Scientist: The target is an XRE-family HTH domain transcriptional regulator from Microbacteriaceae, with this sequence: MRNATVSKFPEQTSHRNNVAAAVRAHMGVRQIKDAALAREIGMTQSTMSRRTNGEMPFDVDELGRIARVFGISLVELISMPKGHPSD

The starting nanobody, numbered sequentially along its chain, is: EVQLVESGGGLVQTGDSLRLSCAASGSNVSNKAMAWFRQAPGKQRELVARVAPTRFTNYADFAKVRFTISRDTAKQTVYLQMSSLRPEDTAVYYCAVDKGFYYYWGQGTQVTVSS

Folding the sequences together gives this model.
């Protein structure tokens, strides 16, 4: 049986997934977990988890609050961090 | 360019308290997160505590009860108050400033806790 190979390229979710990946990467280099970040910006851990895994999008106000927690600009937050942030 | 100077490390006994300080100079860090990390011999460098520009703090599990991070923005200084020290807290303690894509590290200060 052949899968619909087209489903491997869901163009309509690529920005959401890219933002989720960038936020996760920034969290990882700062060793901040979903629970801690959620608490700081006023959402539940489960709500944060859905956003960081790409199930639901962050809204702009949420991203703005996260950027302030990380001490970076919104543009930096939605961009993948460089390869040596902990070095 | 930022420069970090740690102080307050030393040799103490189990159960003692110790306050580490880290003064930042050469650049304004009031809009940057600052952190303390530690590295024991043969182990990976690990987060102890972090204080965001928003003043939000987060702690490693081992530090939640016994350690307190704070900052004095006017002095550009971050502190780590350590209480009830144990031999497993023996490590080099590093101050760090979060520059967005990199931590800038201080040189570290040795804390040694004898039993």
């Amino acid at each position: 049986m052949r899968n619909a190979t087209v489903s491997k390229f869901p163009e309509q979710t690529s920005h959401r997934n890219n933002v989720a990946a960038a936020v996760r990467a920034h969290m990882g280099v700062r060793q901040i977990k979903d629970a801690a970040l959620a608490r700081e910006i006023g959402m539940t851990q489960s709500t944060m988890s859905r956003r960081t895994n790409g199930e639901m999008p962050f809204d702009v106000d949420e991203l703005g609050r996260i950027a302030r927690v990380f001490g970076i600009s919104l543009v930096e937050l939605i961009s993948m961090p460089k390869g040596h942030p902990s070095d | 360019e930022v420069q970090l100077v740690e102080s307050g490390g030393g040799l103490v006994q189990t159960g003692d308290s110790l306050r580490l300080s880290c003064a930042a100079s050469g650049s304004n860090v009031s809009n940057k997160a600052m952190a303390w990390f530690r590295q024991a011999p043969g182990k990976q460098r690990e987060l102890v505590a972090r204080v965001a520009p928003t003043r939000f703090t987060n702690y490693a599990d081992f530090a939640k009860v016994r350690f307190t991070i704070s900052r004095d923005t006017a002095k550009q200084t971050v502190y780590l108050q350590m209480s009830s020290l144990r031999p497993e807290d023996t490590a080099v303690y590093y101050c760090a400033v979060d520059k967005g894509f990199y931590y800038y590290w201080g040189q570290g200060t040795q804390v040694t806790v004898s039993s």

Colleague: All structures and effects on binding here are computed by a model, not measured.

Scientist: The first design is P53L in the binder's CDR2, where proline rests against the target's G71. What happens?

Colleague: Computed binding goes down, and the model cannot place the binder reliably. Proline may hold the loop in a useful shape, or leucine may be too long to fit beside G71. The starting design remains the running best.

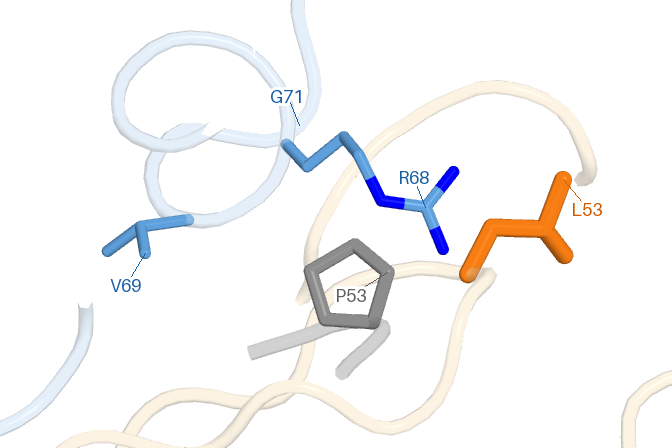
P53L near the target's R68, V69 and G71, with the old side chain gray, the new one orange and target residues blue. Here and below, any dashes link polar atoms that lie close in one sampled model; a bond that most other predictions lack is treated as absent in the text.

Scientist: What about Y102S in CDR3? That tyrosine only grazes the target's K82.

Colleague: Predicted binding is stronger, making this the running best. Serine has no lasting contact with the target, so the contacts don't explain the gain.

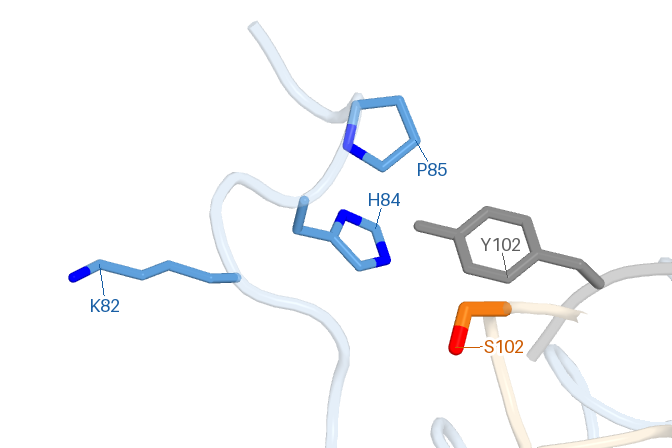
Y102S with the target's K82, H84 and P85.

Scientist: Next door is F101L. The phenylalanine lies against the target's A25, H26, M80 and P81.

Colleague: This is expected to be a weaker binder, with no dependable pose, so F101 stays. Leucine is also hydrophobic, but it probably cannot cover that patch as a broad, flat ring does.

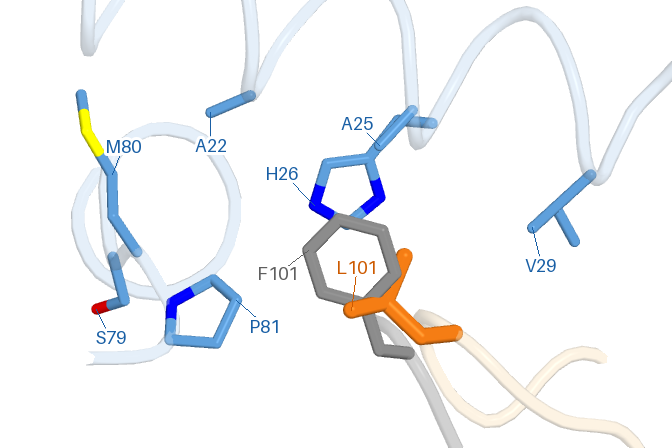
F101L among the target's A25, H26, M80 and P81.

Scientist: And A52W in CDR2, where alanine just brushes the target's R68 and V69?

Colleague: Computed binding goes down sharply, and the binder's placement becomes uncertain. A light contact need not mean spare room: tryptophan likely crowds a spot where the loop runs close to the target's helix. Alanine is kept.

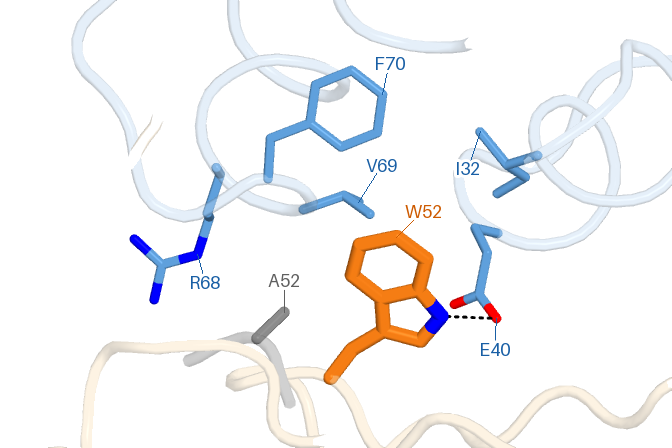
A52W beside the target's R68, V69 and F70.

Scientist: Take F56W/N58H/G100N together. In CDR2, F56 touches the target's I32, E40 and V69, and N58 hydrogen-bonds to the backbone of its R30 and Q31. In CDR3, the backbone of G100 hydrogen-bonds to that same R30.

Colleague: Predicted binding is weaker and no trustworthy pose emerges, so none is carried forward. Glycine can adopt backbone shapes that other residues find costly, which could matter at 100, but three simultaneous replacements don't let us single one out.

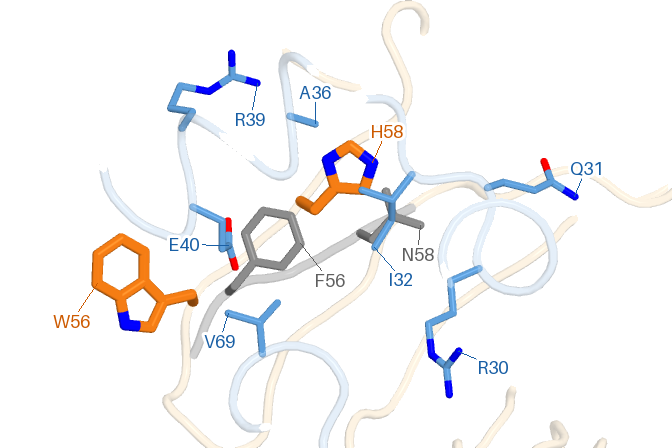
F56W and N58H near the target's R30, Q31, I32, E40 and V69.

Scientist: How does N58I fare alone? It replaces the asparagine bonded to the backbone of the target's R30 and Q31.

Colleague: Computed binding goes up, and this becomes the running best. Isoleucine sits against the target's R30 and I32. Exposed hydrogen bonds often earn little because water offers the same partners, so covering I32 and the nonpolar stem of the arginine is plausibly worth more.

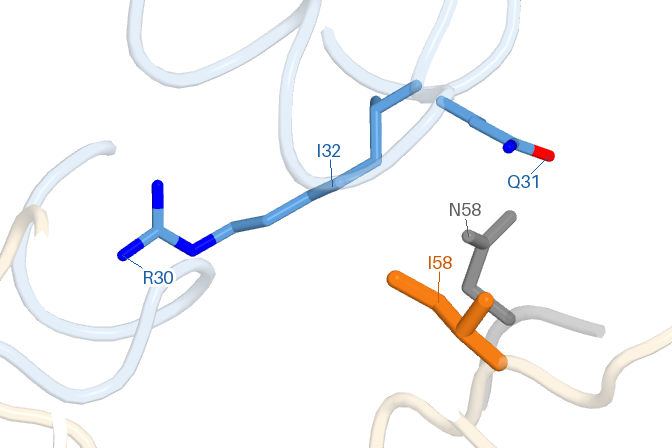
N58I with the target's R30, Q31 and I32.

Scientist: Then F101Q. In the running best, the ring contacts the target's A25, H26, V29, M80, P81 and H84.

Colleague: Predicted binding is weaker, so we keep phenylalanine. Glutamine turns to the target's K82, bonding to its backbone, and the pose shifts. The binder's F37 and R50 find new contacts, but its K32 loses a salt bridge to the target's E76, and its A33 loses a backbone pairing with G71. The ring seems to help anchor the whole binder.

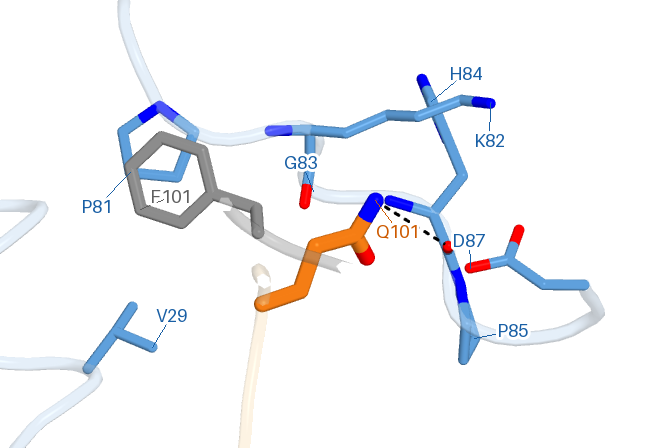
F101Q near the target's V29, P81, K82 and H84.

Scientist: What does D98A do? This CDR3 aspartate forms a salt bridge with the target's R30 and leans on its I72.

Colleague: It is expected to be a stronger binder, and takes over as the running best. Alanine makes only light contact with the target's R30 and F70 to I72. The binder's R50 swaps a hydrogen bond to the backbone of F70 for one to the backbone of R30, its P53 meets R68, and its K99 gains a salt bridge with E76. Perhaps burying a carboxylate beside nonpolar residues cost more than its salt bridge repaid.

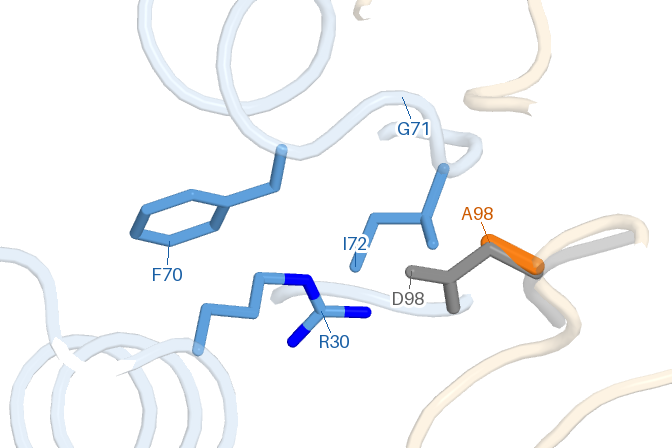
D98A with the target's R30, F70, G71 and I72.

Scientist: Now F101Y, adding a hydroxyl to the ring that lies on the target's A25, H26, V29 and P81.

Colleague: Computed binding goes down, leaving the running best unchanged. Tyrosine hydrogen-bonds to the target's H26 and the backbone of S79, while contact with V29 disappears. The contacts don't clearly explain the drop, though extra hydrogen bonds evidently guarantee nothing.

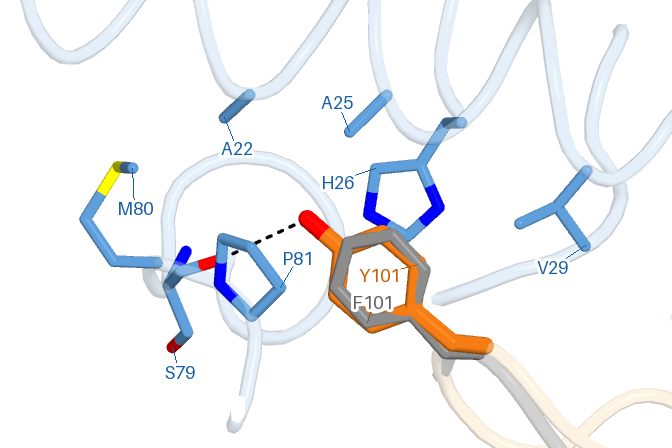
F101Y beside the target's A25, H26, V29, S79 and P81.

Scientist: Suppose the design is R55G/F56W/F101Y. R55 in CDR2 has no consistent target contact, F56 meets the target's I32, E40 and V69, and F101 has the partners I just named.

Colleague: Predicted binding is stronger, and all three join the running best. G55 stays off the target, and W56 keeps the same partners. Y101 makes its two hydrogen bonds and lies against the target's A25, H26, S79, M80 and P81. Since tyrosine alone was unfavorable, the gain presumably depends on one or both CDR2 replacements. Glycine might relax the loop, and tryptophan might cover more surface.

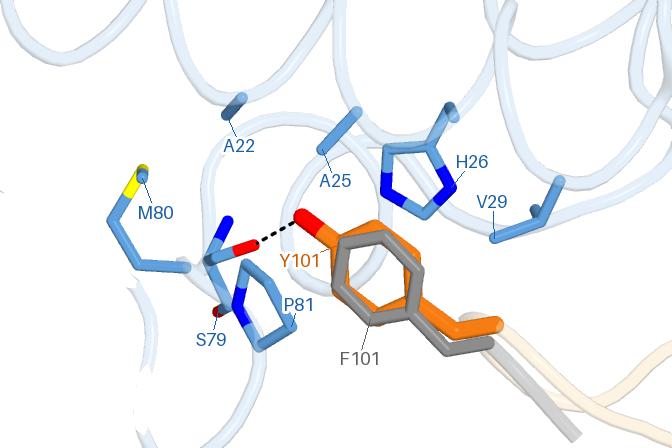
F101Y, one of this design's replacements, with the target's A25, H26, S79, M80 and P81.

Scientist: From there, what about Y101V? Tyrosine spans the target's A25 and H26 on one side and S79 to P81 on the other.

Colleague: That is expected to be a weaker binder, so tyrosine stays. Valine touches the target's H26, V29 and M80, but forms neither hydrogen bond and misses A25 and P81. It looks too short to bridge the site.

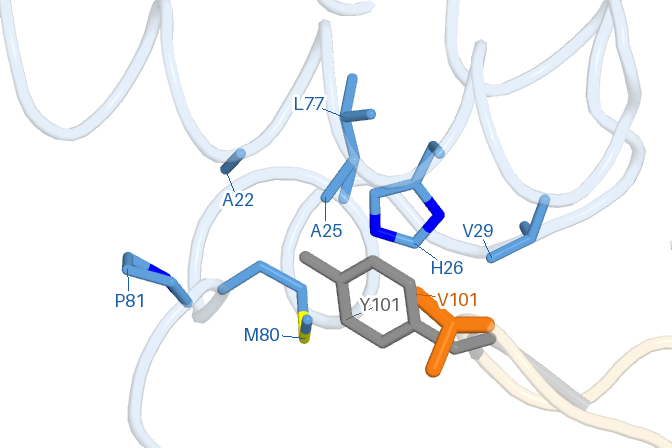
Y101V near the target's H26, V29, M80 and P81.

Scientist: And W56F, restoring the original residue where tryptophan contacts the target's I32, E40 and V69?

Colleague: Computed binding goes down. Phenylalanine has the same partners, though the binder's Y101 loses its packing against the target's S79. This isolates a benefit of tryptophan in the present background, probably because its larger ring fills the patch better. W56 is retained, and the contribution of G55 remains unknown.

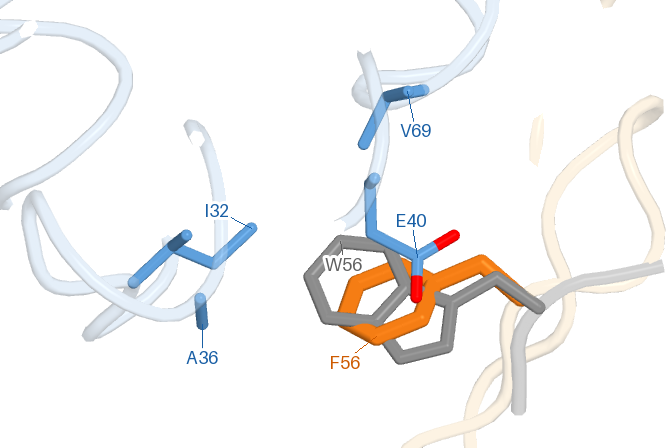
W56F with the target's I32, A36, E40 and V69.

Scientist: Consider Y101K, a flexible, charged chain in place of the ring that hydrogen-bonds to the target's H26 and S79.

Colleague: Predicted binding is much weaker, and the model settles on no reliable arrangement. Lysine lacks the flat surface and would likely have to shed water from its charge in a largely nonpolar site. The running best stands.

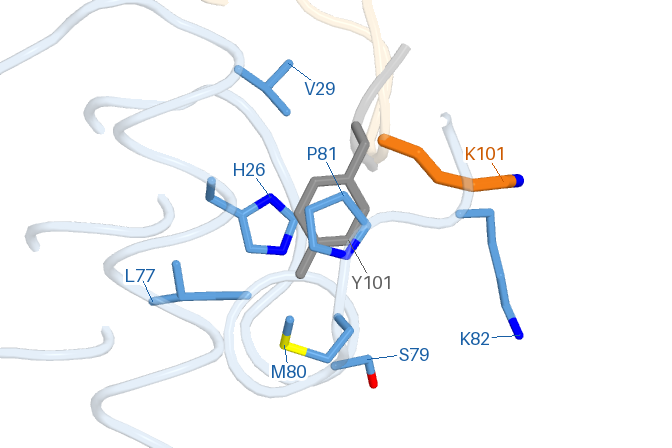
Y101K among the target's H26, V29, S79, M80 and P81.

Scientist: Y101W puts a larger aromatic where tyrosine sits between the target's H26 and P81. How does that go?

Colleague: Computed binding goes down steeply, so it is not kept. Tryptophan touches the target's A22, A25, H26, V29 and P81, but both of tyrosine's hydrogen bonds vanish. The binder's N31 also loses its bond to the target's R68, and its R50 loses the one to R30. The bulkier ring may push the binder out of register.

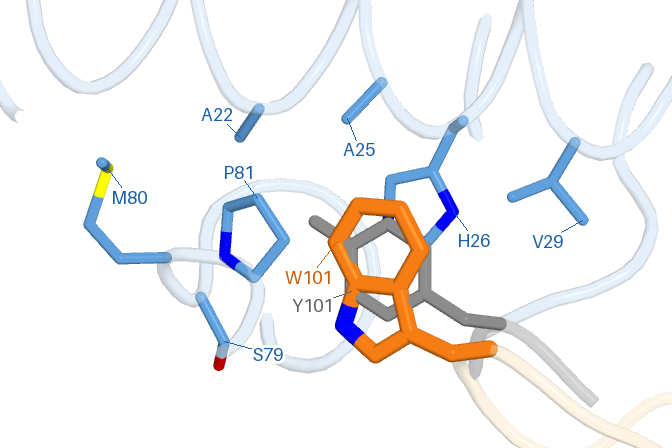
Y101W beside the target's A22, A25, H26, V29 and P81.

Scientist: What of Y101A, trimming that same tyrosine to a methyl group?

Colleague: We get what is expected to be a weaker binder, and Y101 remains. Alanine reaches only the target's P81. Elsewhere, the binder's N31 loses its bond to R68 and its A33 no longer nestles against G71. The predicted loss is smaller than with tryptophan or lysine, suggesting that underfilling this site costs less than crowding it or adding charge.

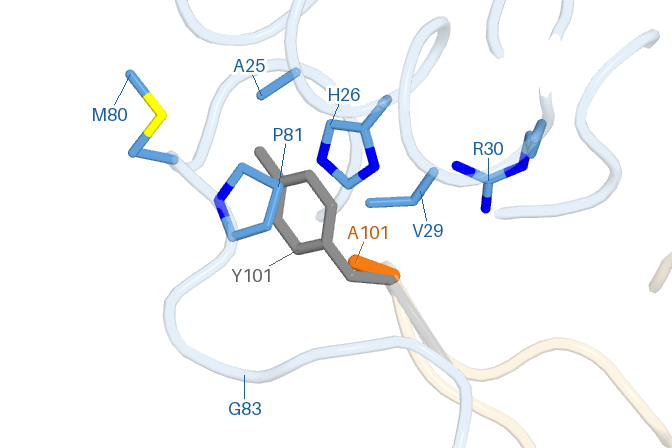
Y101A with the target's A25, H26, M80 and P81.

Scientist: Another design is K32Y/W56F/Y101L. The binder's K32, in CDR1, forms a salt bridge with the target's E76. W56 covers the target's I32, E40 and V69, and Y101 sits by its H26 and S79 to P81.

Colleague: Predicted binding is far weaker, without a credible pose, and all three are dropped. Phenylalanine at 56 and leucine at 101 were each unfavorable before, and removing the lysine's charge may add to that. Their shares cannot be separated here.

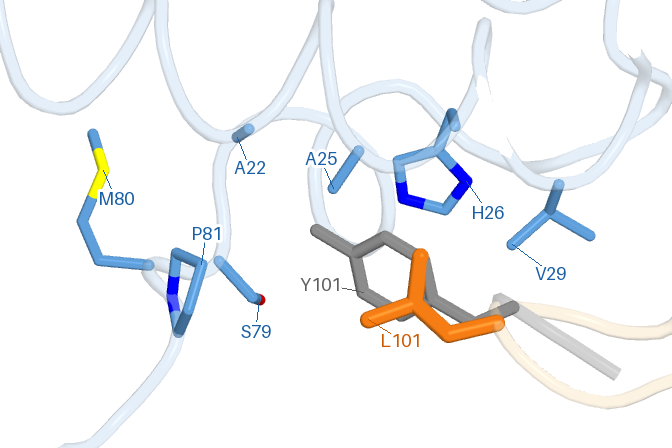
Y101L, one of this design's replacements, near the target's A25, H26, M80 and P81.

Scientist: How about A98W? The alanine is in faint contact with the target's F70, G71 and I72.

Colleague: Computed binding goes down, so alanine stays. The binder adopts a different pose, with tryptophan against the target's R68 and V69 and hydrogen-bonded to the backbone of E40. Those contacts probably reflect a binder forced to move because the ring does not fit its original spot.

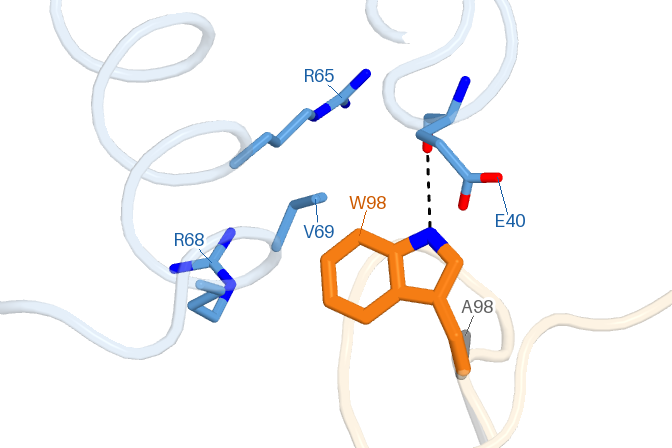
A98W with the target's E40, R68 and V69, the old binder overlaid on the new pose.

Scientist: And K32T alone, replacing the CDR1 lysine that pairs with the target's E76?

Colleague: It is expected to be a much weaker binder, with no well-defined placement, and lysine is kept. Threonine is short and neutral, so it cannot make that salt bridge. With this replacement isolated, the charge pair looks like an important anchor.

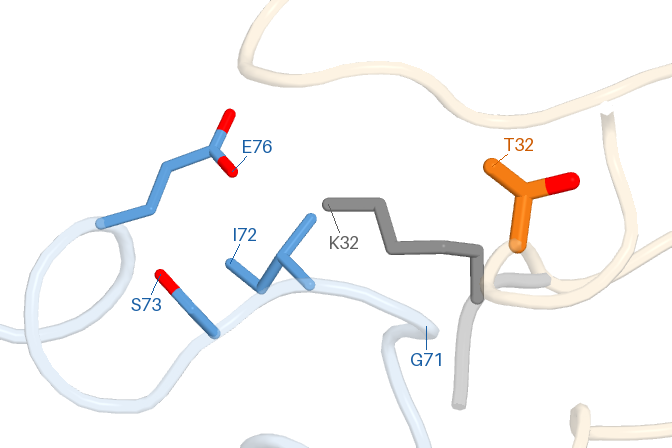
K32T near the target's G71, I72, S73 and E76.

Scientist: Which design is best overall?

Colleague: The one carrying R55G/F56W/N58I/D98A/F101Y/Y102S. Its predicted binding is far stronger than the start's, and its interface is modelled with confidence. Its sequence is: EVQLVESGGGLVQTGDSLRLSCAASGSNVSNKAMAWFRQAPGKQRELVARVAPTGWTIYADFAKVRFTISRDTAKQTVYLQMSSLRPEDTAVYYCAVAKGYSYYWGQGTQVTVSS

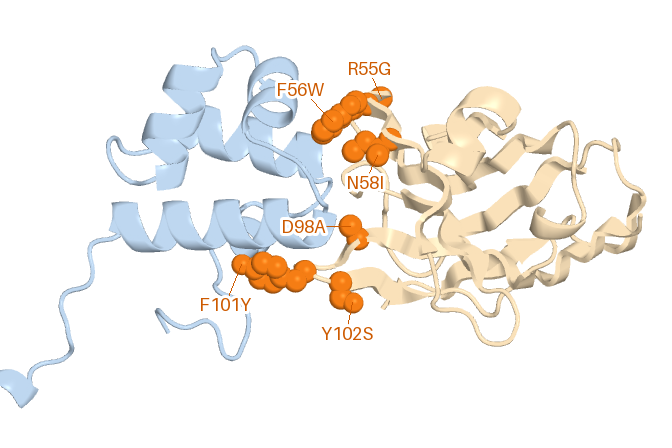
The whole final complex, with the target pale blue, the binder pale orange and side chains that differ from the start as orange spheres.

Scientist: So what does this target want from a binder?

Colleague: The predictions favor three main anchors. One is lysine at binder position 32, facing the target's E76, which the binder's K99 also engages. Another is tryptophan at 56 with isoleucine at 58, covering the patch around the target's I32 and V69. The third is a single aromatic ring at 101, between the target's H26 and P81: tyrosine in the company of G55 and W56, although phenylalanine does better without them.

Between these, the predictions favor a close fit, with alanine at 52 and 98 and proline at 53 along the target's R68 to I72. The binder's A33 and G100 supply backbone hydrogen bonds, and its N31 and R50 bond to the target's R68 and R30. Serine is preferred to tyrosine at 102, for no evident reason. Avoid bulk at 52 and 98, aspartate at 98, leucine at 53, loss of the lysine at 32, and small, flexible, charged or oversized side chains at 101.